# Redesigning an antibody Fv against a ribosome-associated protein

The target was a ribosome-associated protein from the Terrabacteria group.

Target sequence: MTETNAPDAQPLPIRDESIRLGQALKLASLVDDGAMARDVVTDGLVTVNGAVETRRGAQLHDGDVVEFAGEAFVVQAEQA

Starting Fv, with heavy chain (HC) and light chain (LC) each numbered sequentially: VH: QVQLVQSGAEVKKPGSSVKVSCKASGYTFATYYMHWVRQAPGQGLEWMGIIYAGYDFRYYNQRFKGRVTITADESTSTAYMELSSLRSEDTAVYYCARGYGGSLILAYWGQGTLVTVSS VL: DIVMTQTPLSLSVTPGQPASISCRSSQSFLNPFELRQLHWYLQKPGQSPQLLIYKVSNRFSGVPDRFSGSGSGTDFTLKISRVEAEDVGVYYCMQVRPSSSTFGQGTKLEIK

Structure prediction before any mutation:
Amino acid sequence: MTETNAPDAQPLPIRDESIRLGQALKLASLVDDGAMARDVVTDGLVTVNGAVETRRGAQLHDGDVVEFAGEAFVVQAEQA
Amino acid sequence: QVQLVQSGAEVKKPGSSVKVSCKASGYTFATYYMHWVRQAPGQGLEWMGIIYAGYDFRYYNQRFKGRVTITADESTSTAYMELSSLRSEDTAVYYCARGYGGSLILAYWGQGTLVTVSS
Amino acid sequence: DIVMTQTPLSLSVTPGQPASISCRSSQSFLNPFELRQLHWYLQKPGQSPQLLIYKVSNRFSGVPDRFSGSGSGTDFTLKISRVEAEDVGVYYCMQVRPSSSTFGQGTKLEIK
């Protein structure tokens, strides 16, 4: 039996042009708080556009894709 | 095929500790989440905690108030759950369960380990 | 912690008839990411639990299509369109988060 780890990215609307990775993880309810965001990011459990990101303060912009724990989101800047 | 084989049944006295092992095979141990869940006789399931096997990432159910410690040994592909200061109400079957792919969804379960705490 | 409350706690069903099990959460699952945290398990007599439905409505591999899941907000439902003898056991809903995961109390399904 073969399982796949290719989750569909769900939209994550933001009001500004960018959002910090740790805040985005909280907004998507993938982590409970900032301490957990720091833990999962610094441990290398989070990818941004397919590459491991270890800085919870990394800025995310429209179209950036984040993956953690089998879930994925794509940042959507609402101000078109 | 994914297999999770747990250590054998144990009988313990109140106040002691127990360490249950869960040996994994059929996959790359370090890249999956492992949960521990227990079930007291005739009762429902209770989540105990989680580890990401290749890292120091762990979270515990706060109901255990620091009595539970979950560890992993990559070299033997084995996860462990240790419960200290045992009480009679800790009598239960203890399960390990692996996440589905990179997710937290408990898809593959060990056979369970009965731990009996009695005087 | 999020409390998951199942109703009924026990259910006796004539073979071939439908069954429905409710799971209510103490916190609302409002956005799409929160809905993906809700799963259903079956524990057959003498066995380890097995995954039935993940992320509210997705059947796990090998689960018959007579099983379906639905819900949003605080209310989630598992349905069996035609109960068979092999469906006996205890059904659990589960809310999964890395820091705090909780099961419902379980619903025992019996054949009458």

All structures and effects on binding here were a model's predictions, not measurements.

## Step 1: LC N31Q

By the model's reckoning, the LC N31Q variant was about as good a binder as the starting design. In CDR-L1, Asn31 grazed target Leu27 and Ser29, while the longer glutamine grazed only Ser29. Nearby LC Phe33 gained contact with target Leu30, Glu71 and Ala72, to no clear benefit. The starting design remained the running best.

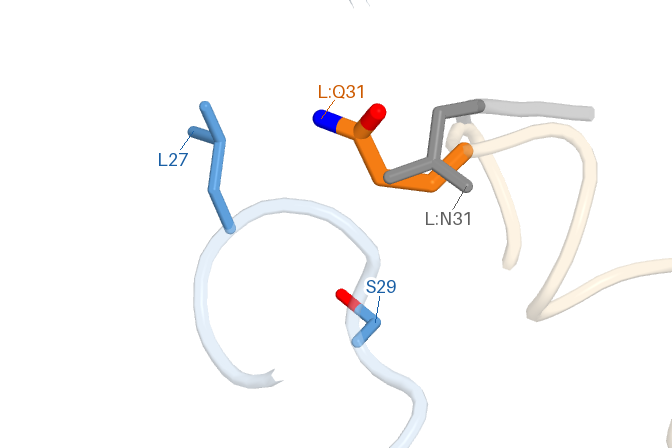
LC N31Q, with the old side chain in gray, the new one in orange, and target Leu27 and Ser29 in blue. In every panel, a dashed line is a polar contact in that particular model; the description keeps to bonds found in a majority of the models.

## Step 2: HC G102Y

With HC G102Y in place, the target was predicted to be engaged less well than by the running best. Glycine and tyrosine both formed a backbone-to-backbone hydrogen bond from CDR-H3 to target Gly70, so the contacts did not explain the decline. The loop may have needed glycine's flexibility or small size. Gly102 stayed.

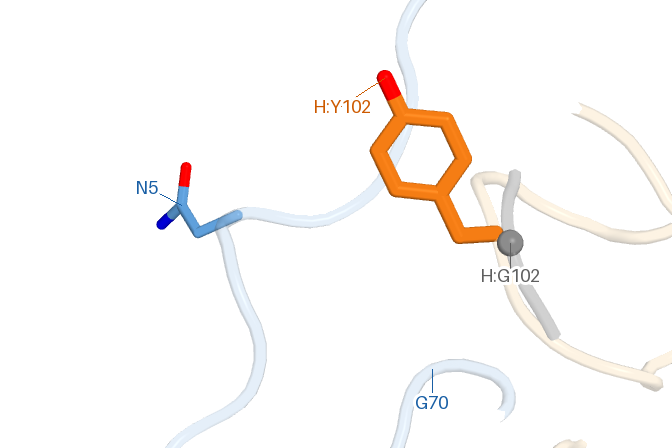
HC G102Y with target Asn5 and Gly70.

## Step 3: HC Y33F and LC P98V

The binder with HC Y33F and LC P98V was a stronger predicted hit than the running best. In CDR-H1, Tyr33 had rested against target Ala69, and phenylalanine, lacking the hydroxyl, also reached Leu45. In CDR-L3, valine kept proline's contact with target Met36 and added Phe68.

Both replacements extended nonpolar contact over a hydrophobic patch. That plausibly explained the gain, though their shares could not be separated. Both were carried forward.

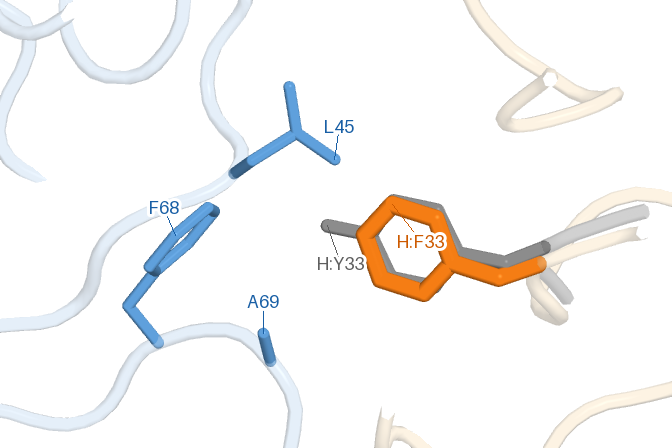
HC Y33F with target Leu45, Phe68 and Ala69.

## Step 4: HC Y100H and LC R36K

Following HC Y100H and LC R36K, the binder was expected to hold the target less tightly. In CDR-H3, histidine lay against target Glu3 as tyrosine had. In CDR-L1, Arg36 had contacted target Gln10 and formed a salt bridge with Glu71, whereas lysine found no lasting partner. The hydrogen bond from LC Gln37 to the target's Ser29 backbone also disappeared.

Lysine kept the charge but lacked arginine's reach and broad guanidinium group. This was a likely cause, although the histidine could have contributed. Neither was kept.

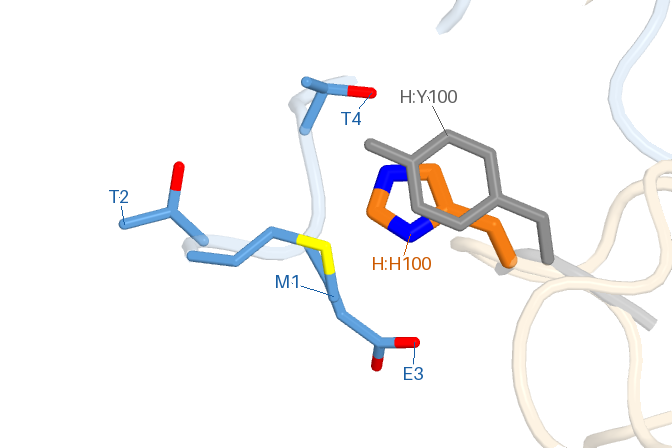
HC Y100H with target Met1, Thr2, Glu3 and Thr4.

## Step 5: HC Y55K

The next replacement was HC Y55K, and the computed outcome for binding was an improvement. In the running best, Tyr55 of CDR-H2 leaned on target Asp43, while lysine lay against Leu45. Its methylene groups could suit leucine, and its charge the acidic surroundings, but no salt bridge appeared. Simply removing the bulky ring might also have helped. Lys55 joined the running best.

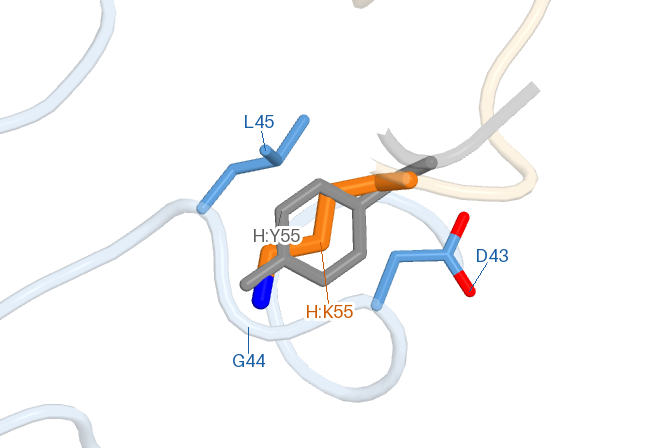
HC Y55K with target Asp43, Gly44 and Leu45.

## Step 6: HC Y100K and LC V98W

The model judged the variant with HC Y100K and LC V98W a far weaker binder than the running best. HC Tyr100 had covered target Met1, Thr2 and Glu3 and hydrogen-bonded to the backbone there. Lysine only brushed Glu3.

LC Trp98 reached further than valine, contacting target Asp32, Phe68 and Ala69 as well as Met36, and bonding to the Leu30 backbone. Other contacts shifted, and HC Tyr59 lost its hydrogen bond to target Asp39. Losing the tyrosine ring, crowding by tryptophan, or both could have outweighed the new contacts. The pair was dropped.

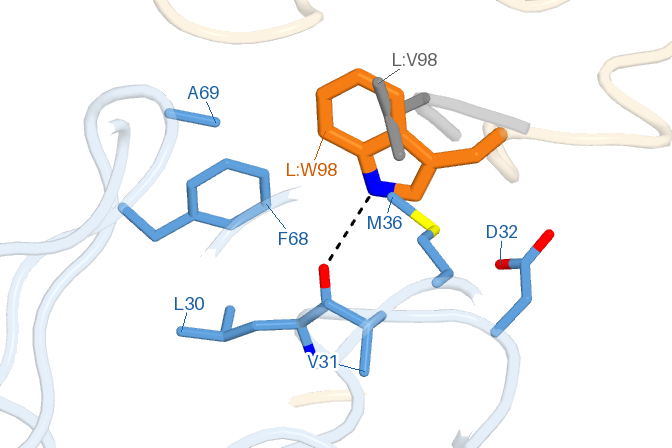
LC V98W with target Leu30, Val31, Asp32, Met36, Phe68 and Ala69.

## Step 7: HC Y59W and HC I105P

With HC Y59W and HC I105P in place, modelled engagement was far worse than for the running best. In CDR-H2, tryptophan preserved Tyr59's contact with target Met36 but not its hydrogen bond to Asp39. In CDR-H3, proline gave up Ile105's faint contact with target Met1, and HC Tyr100 slipped off target Thr2.

These modest losses hardly explained so large a decline. Proline, which restricts the backbone and lacks an amide hydrogen, may have distorted the loop. Neither replacement was retained.

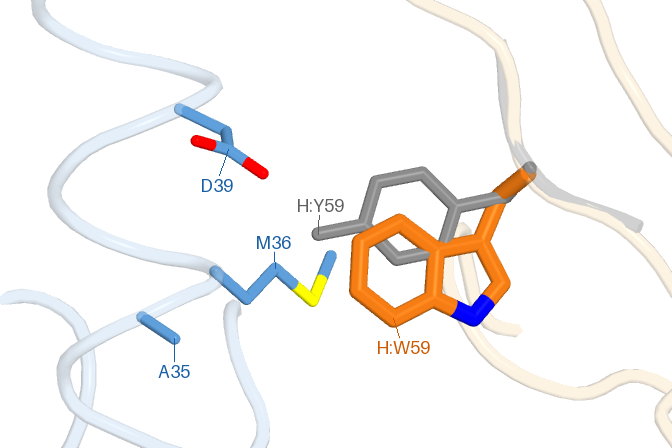
HC Y59W with target Ala35, Met36 and Asp39.

## Step 8: LC P32I

The binder with LC P32I was predicted to be a hit comparable to the running best. Pro32 in CDR-L1 only skimmed target Gln10, whereas isoleucine settled against it. A larger nonpolar group beside a polar side chain apparently offered little, and Pro32 stayed.

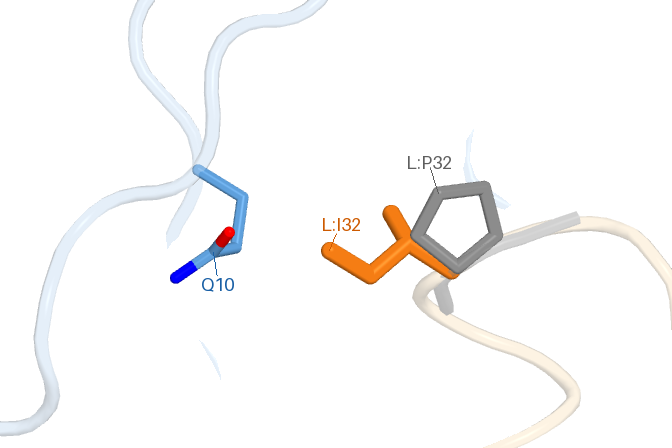
LC P32I with target Gln10.

## Step 9: HC Y108L

Following HC Y108L, the binder was expected to hold the target about as tightly as the running best. Leucine could not make the hydrogen bond from this CDR-H3 tyrosine to target Glu3. Elsewhere, LC Asn31 gained a bond to target Ser29, and HC Tyr59 lost contact with target Met36. The Glu3 bond therefore seemed dispensable or compensated. The running best was unchanged.

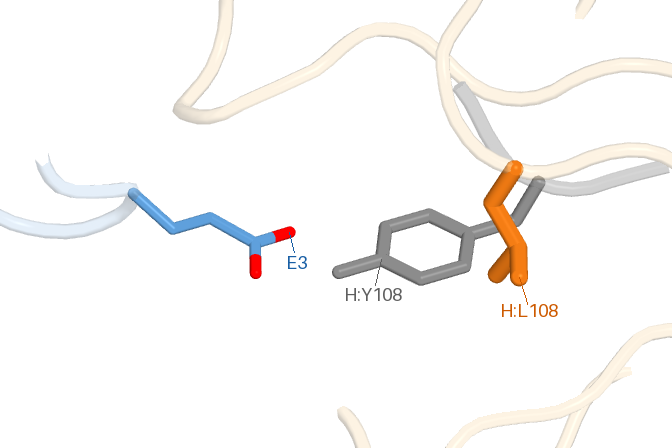
HC Y108L with target Glu3.

## Step 10: HC K55N

HC K55N brought essentially no change in computed binding. Asparagine exchanged lysine's contact with target Leu45 for a hydrogen bond to the Asp43 backbone. Since a neutral residue did about as well, positive charge was probably not essential to the gain in step 5. Lys55 remained.

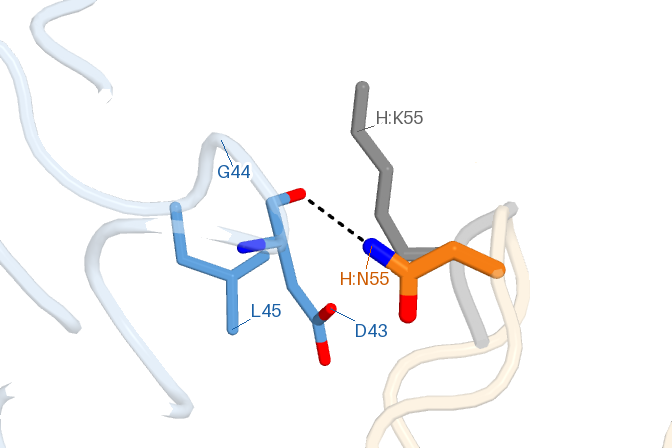
HC K55N with target Asp43, Gly44 and Leu45.

## Step 11: HC T31G and HC K55H

In the model's estimate, the variant with HC T31G and HC K55H bound about as well as the running best. Neither threonine nor glycine at position 31 of CDR-H1 made lasting contact with the target. His55 both touched target Leu45 and bonded to the Asp43 backbone, while HC Tyr100 lost contact with target Thr2, as it had with Asn55. HC position 55 appeared to accept several polar residues less bulky than tyrosine. The pair was not adopted.

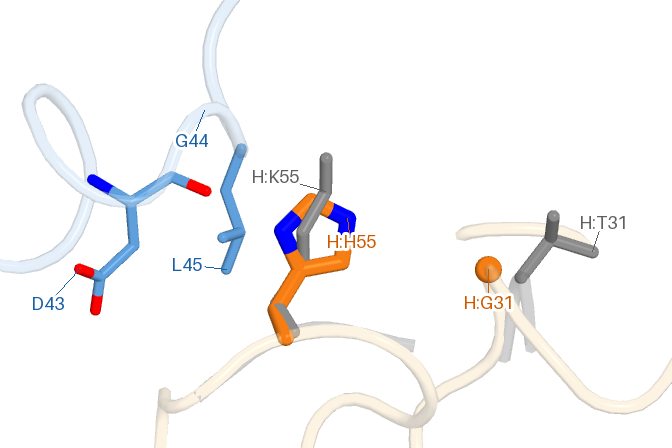
HC K55H and HC T31G with target Asp43, Gly44 and Leu45.

## Step 12: HC T31G and LC Q37S

With HC T31G and LC Q37S in place, the target was predicted to be engaged better than by the running best. HC position 31 again stayed clear of the target. In CDR-L1, serine gave up Gln37's hydrogen bond to the target's Ser29 backbone, but LC Asn31 now bonded to Ser29 and the Ala28 backbone. HC Phe57 gained contact with target Met36, while HC Tyr59 lost its bond to target Asp39.

The shorter side chain may have let CDR-L1 settle more favorably. Step 11 hinted that HC T31G did little, but neither replacement was tested alone. Both were carried forward.

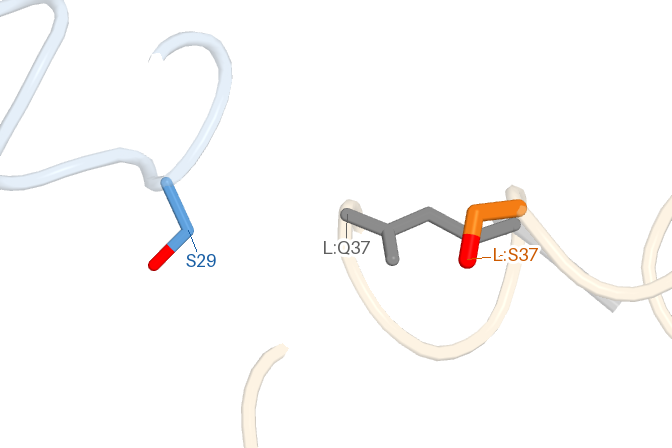
LC Q37S with target Ser29.

## Step 13: HC F57M and HC S103A

The binder with HC F57M and HC S103A was a weaker predicted hit than the running best. Phe57 in CDR-H2 had spread across target Met36, Val40, Asp43 and Leu45. Methionine offered only a hydrogen bond from its backbone to Asp43, and HC Asp56 came close to that same negative charge. CDR-L1 also lost contacts.

In CDR-H3, Ser103 and Ala103 alike only grazed target Ala69 and Gly70. Loss of the broad aromatic face was thus the likelier cause, though unproven. Both replacements were discarded.

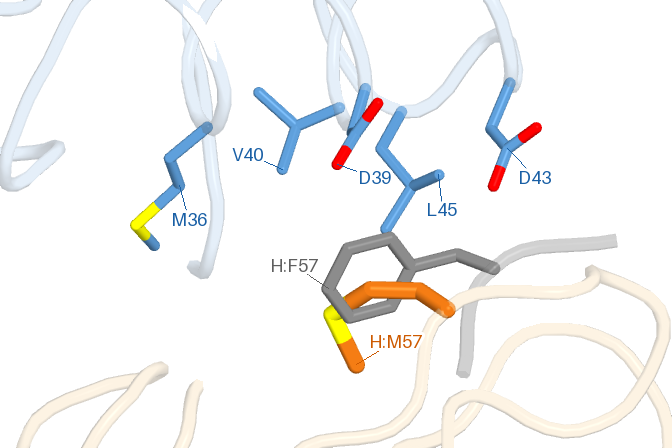
HC F57M with target Met36, Asp39, Val40, Asp43 and Leu45.

## Step 14: HC Y32I and LC Y54I

Following HC Y32I and LC Y54I, the binder was expected to bind less tightly. HC Tyr32 in CDR-H1 had brushed target Glu3, and framework residue LC Tyr54 had supported target Met1. Neither isoleucine maintained contact, and LC Asn31 lost its bond to the target's Ala28 backbone. The shorter, branched side chains probably could not reach the target's N-terminus. Both tyrosines stayed.

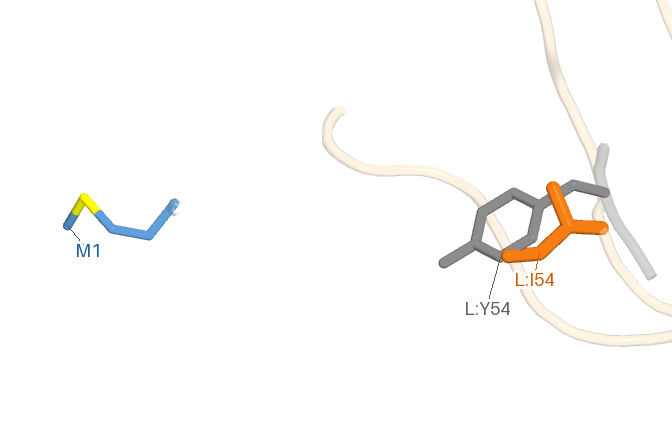
LC Y54I with target Met1.

## Step 15: HC Y32F

The replacement HC Y32F left computed binding about the same. Phenylalanine brushed target Glu3 just as tyrosine had, suggesting that the hydroxyl mattered little. The running best kept Tyr32.

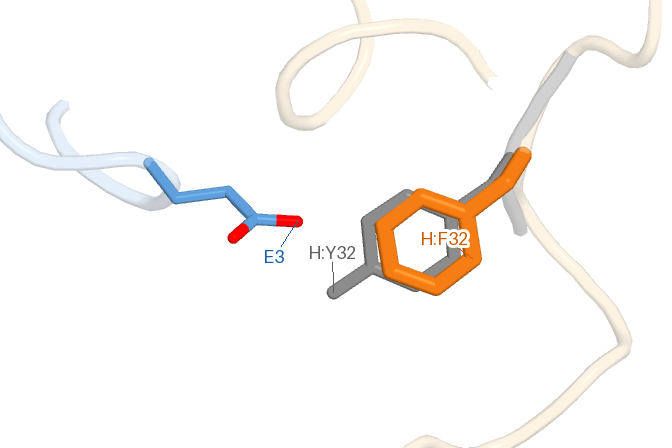
HC Y32F with target Glu3.

## The overall best design

The best design came from step 12 and carried HC T31G, Y33F and Y55K with LC Q37S and P98V. It was predicted to bind far better than the starting design, with a confidently modelled interface.

Final sequence: VH: QVQLVQSGAEVKKPGSSVKVSCKASGYTFAGYFMHWVRQAPGQGLEWMGIIYAGKDFRYYNQRFKGRVTITADESTSTAYMELSSLRSEDTAVYYCARGYGGSLILAYWGQGTLVTVSS VL: DIVMTQTPLSLSVTPGQPASISCRSSQSFLNPFELRSLHWYLQKPGQSPQLLIYKVSNRFSGVPDRFSGSGSGTDFTLKISRVEAEDVGVYYCMQVRVSSSTFGQGTKLEIK

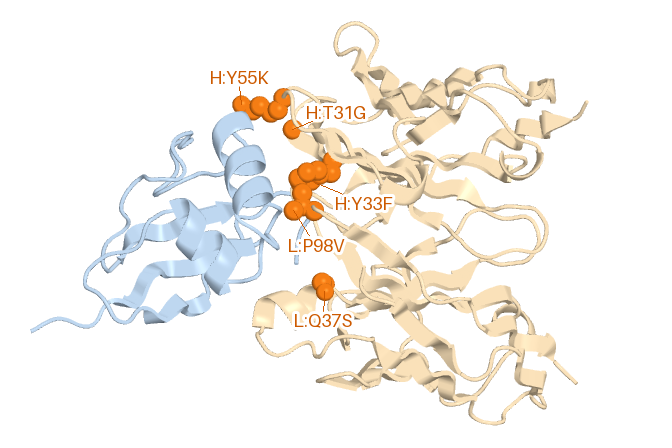
The final complex, with the target in pale blue, the binder in pale orange, and side chains that differed from the start as orange spheres.

## What this target wanted from a binder

The predictions favored nonpolar cover for target Met36, Val40, Leu45, Phe68 and Ala69. It came from the rings of HC Phe33, Tyr52, Phe57 and Tyr59, and from aliphatic HC Leu104 and LC Val98. At the edge of this patch, HC position 55 favored lysine over tyrosine, with asparagine and histidine apparently serving as well as lysine. LC Phe33 supplied another aromatic face around target Ala28 and Phe73.

Target glutamates had positive partners: HC Arg98 for Glu3, and LC Arg36 and Lys55 for Glu71. Aromatic HC Tyr100 and LC Tyr54 supported the target's N-terminus. Hydrogen bonds linked HC Gly102 to target Gly70, LC Ser99 to target Asp32, and LC Asn31 to target Ala28 and Ser29, with a small serine nearby at LC position 37.

The predictions disfavored tyrosine in place of HC Gly102. With less certainty, because the replacements came in pairs, they also argued against giving up HC Phe57, HC Tyr100, LC Arg36 or LC Tyr54, and against isoleucine at HC 32, proline at HC 105, or tryptophan at HC 59 or LC 98. Extra contacts alone did not reliably improve predicted binding.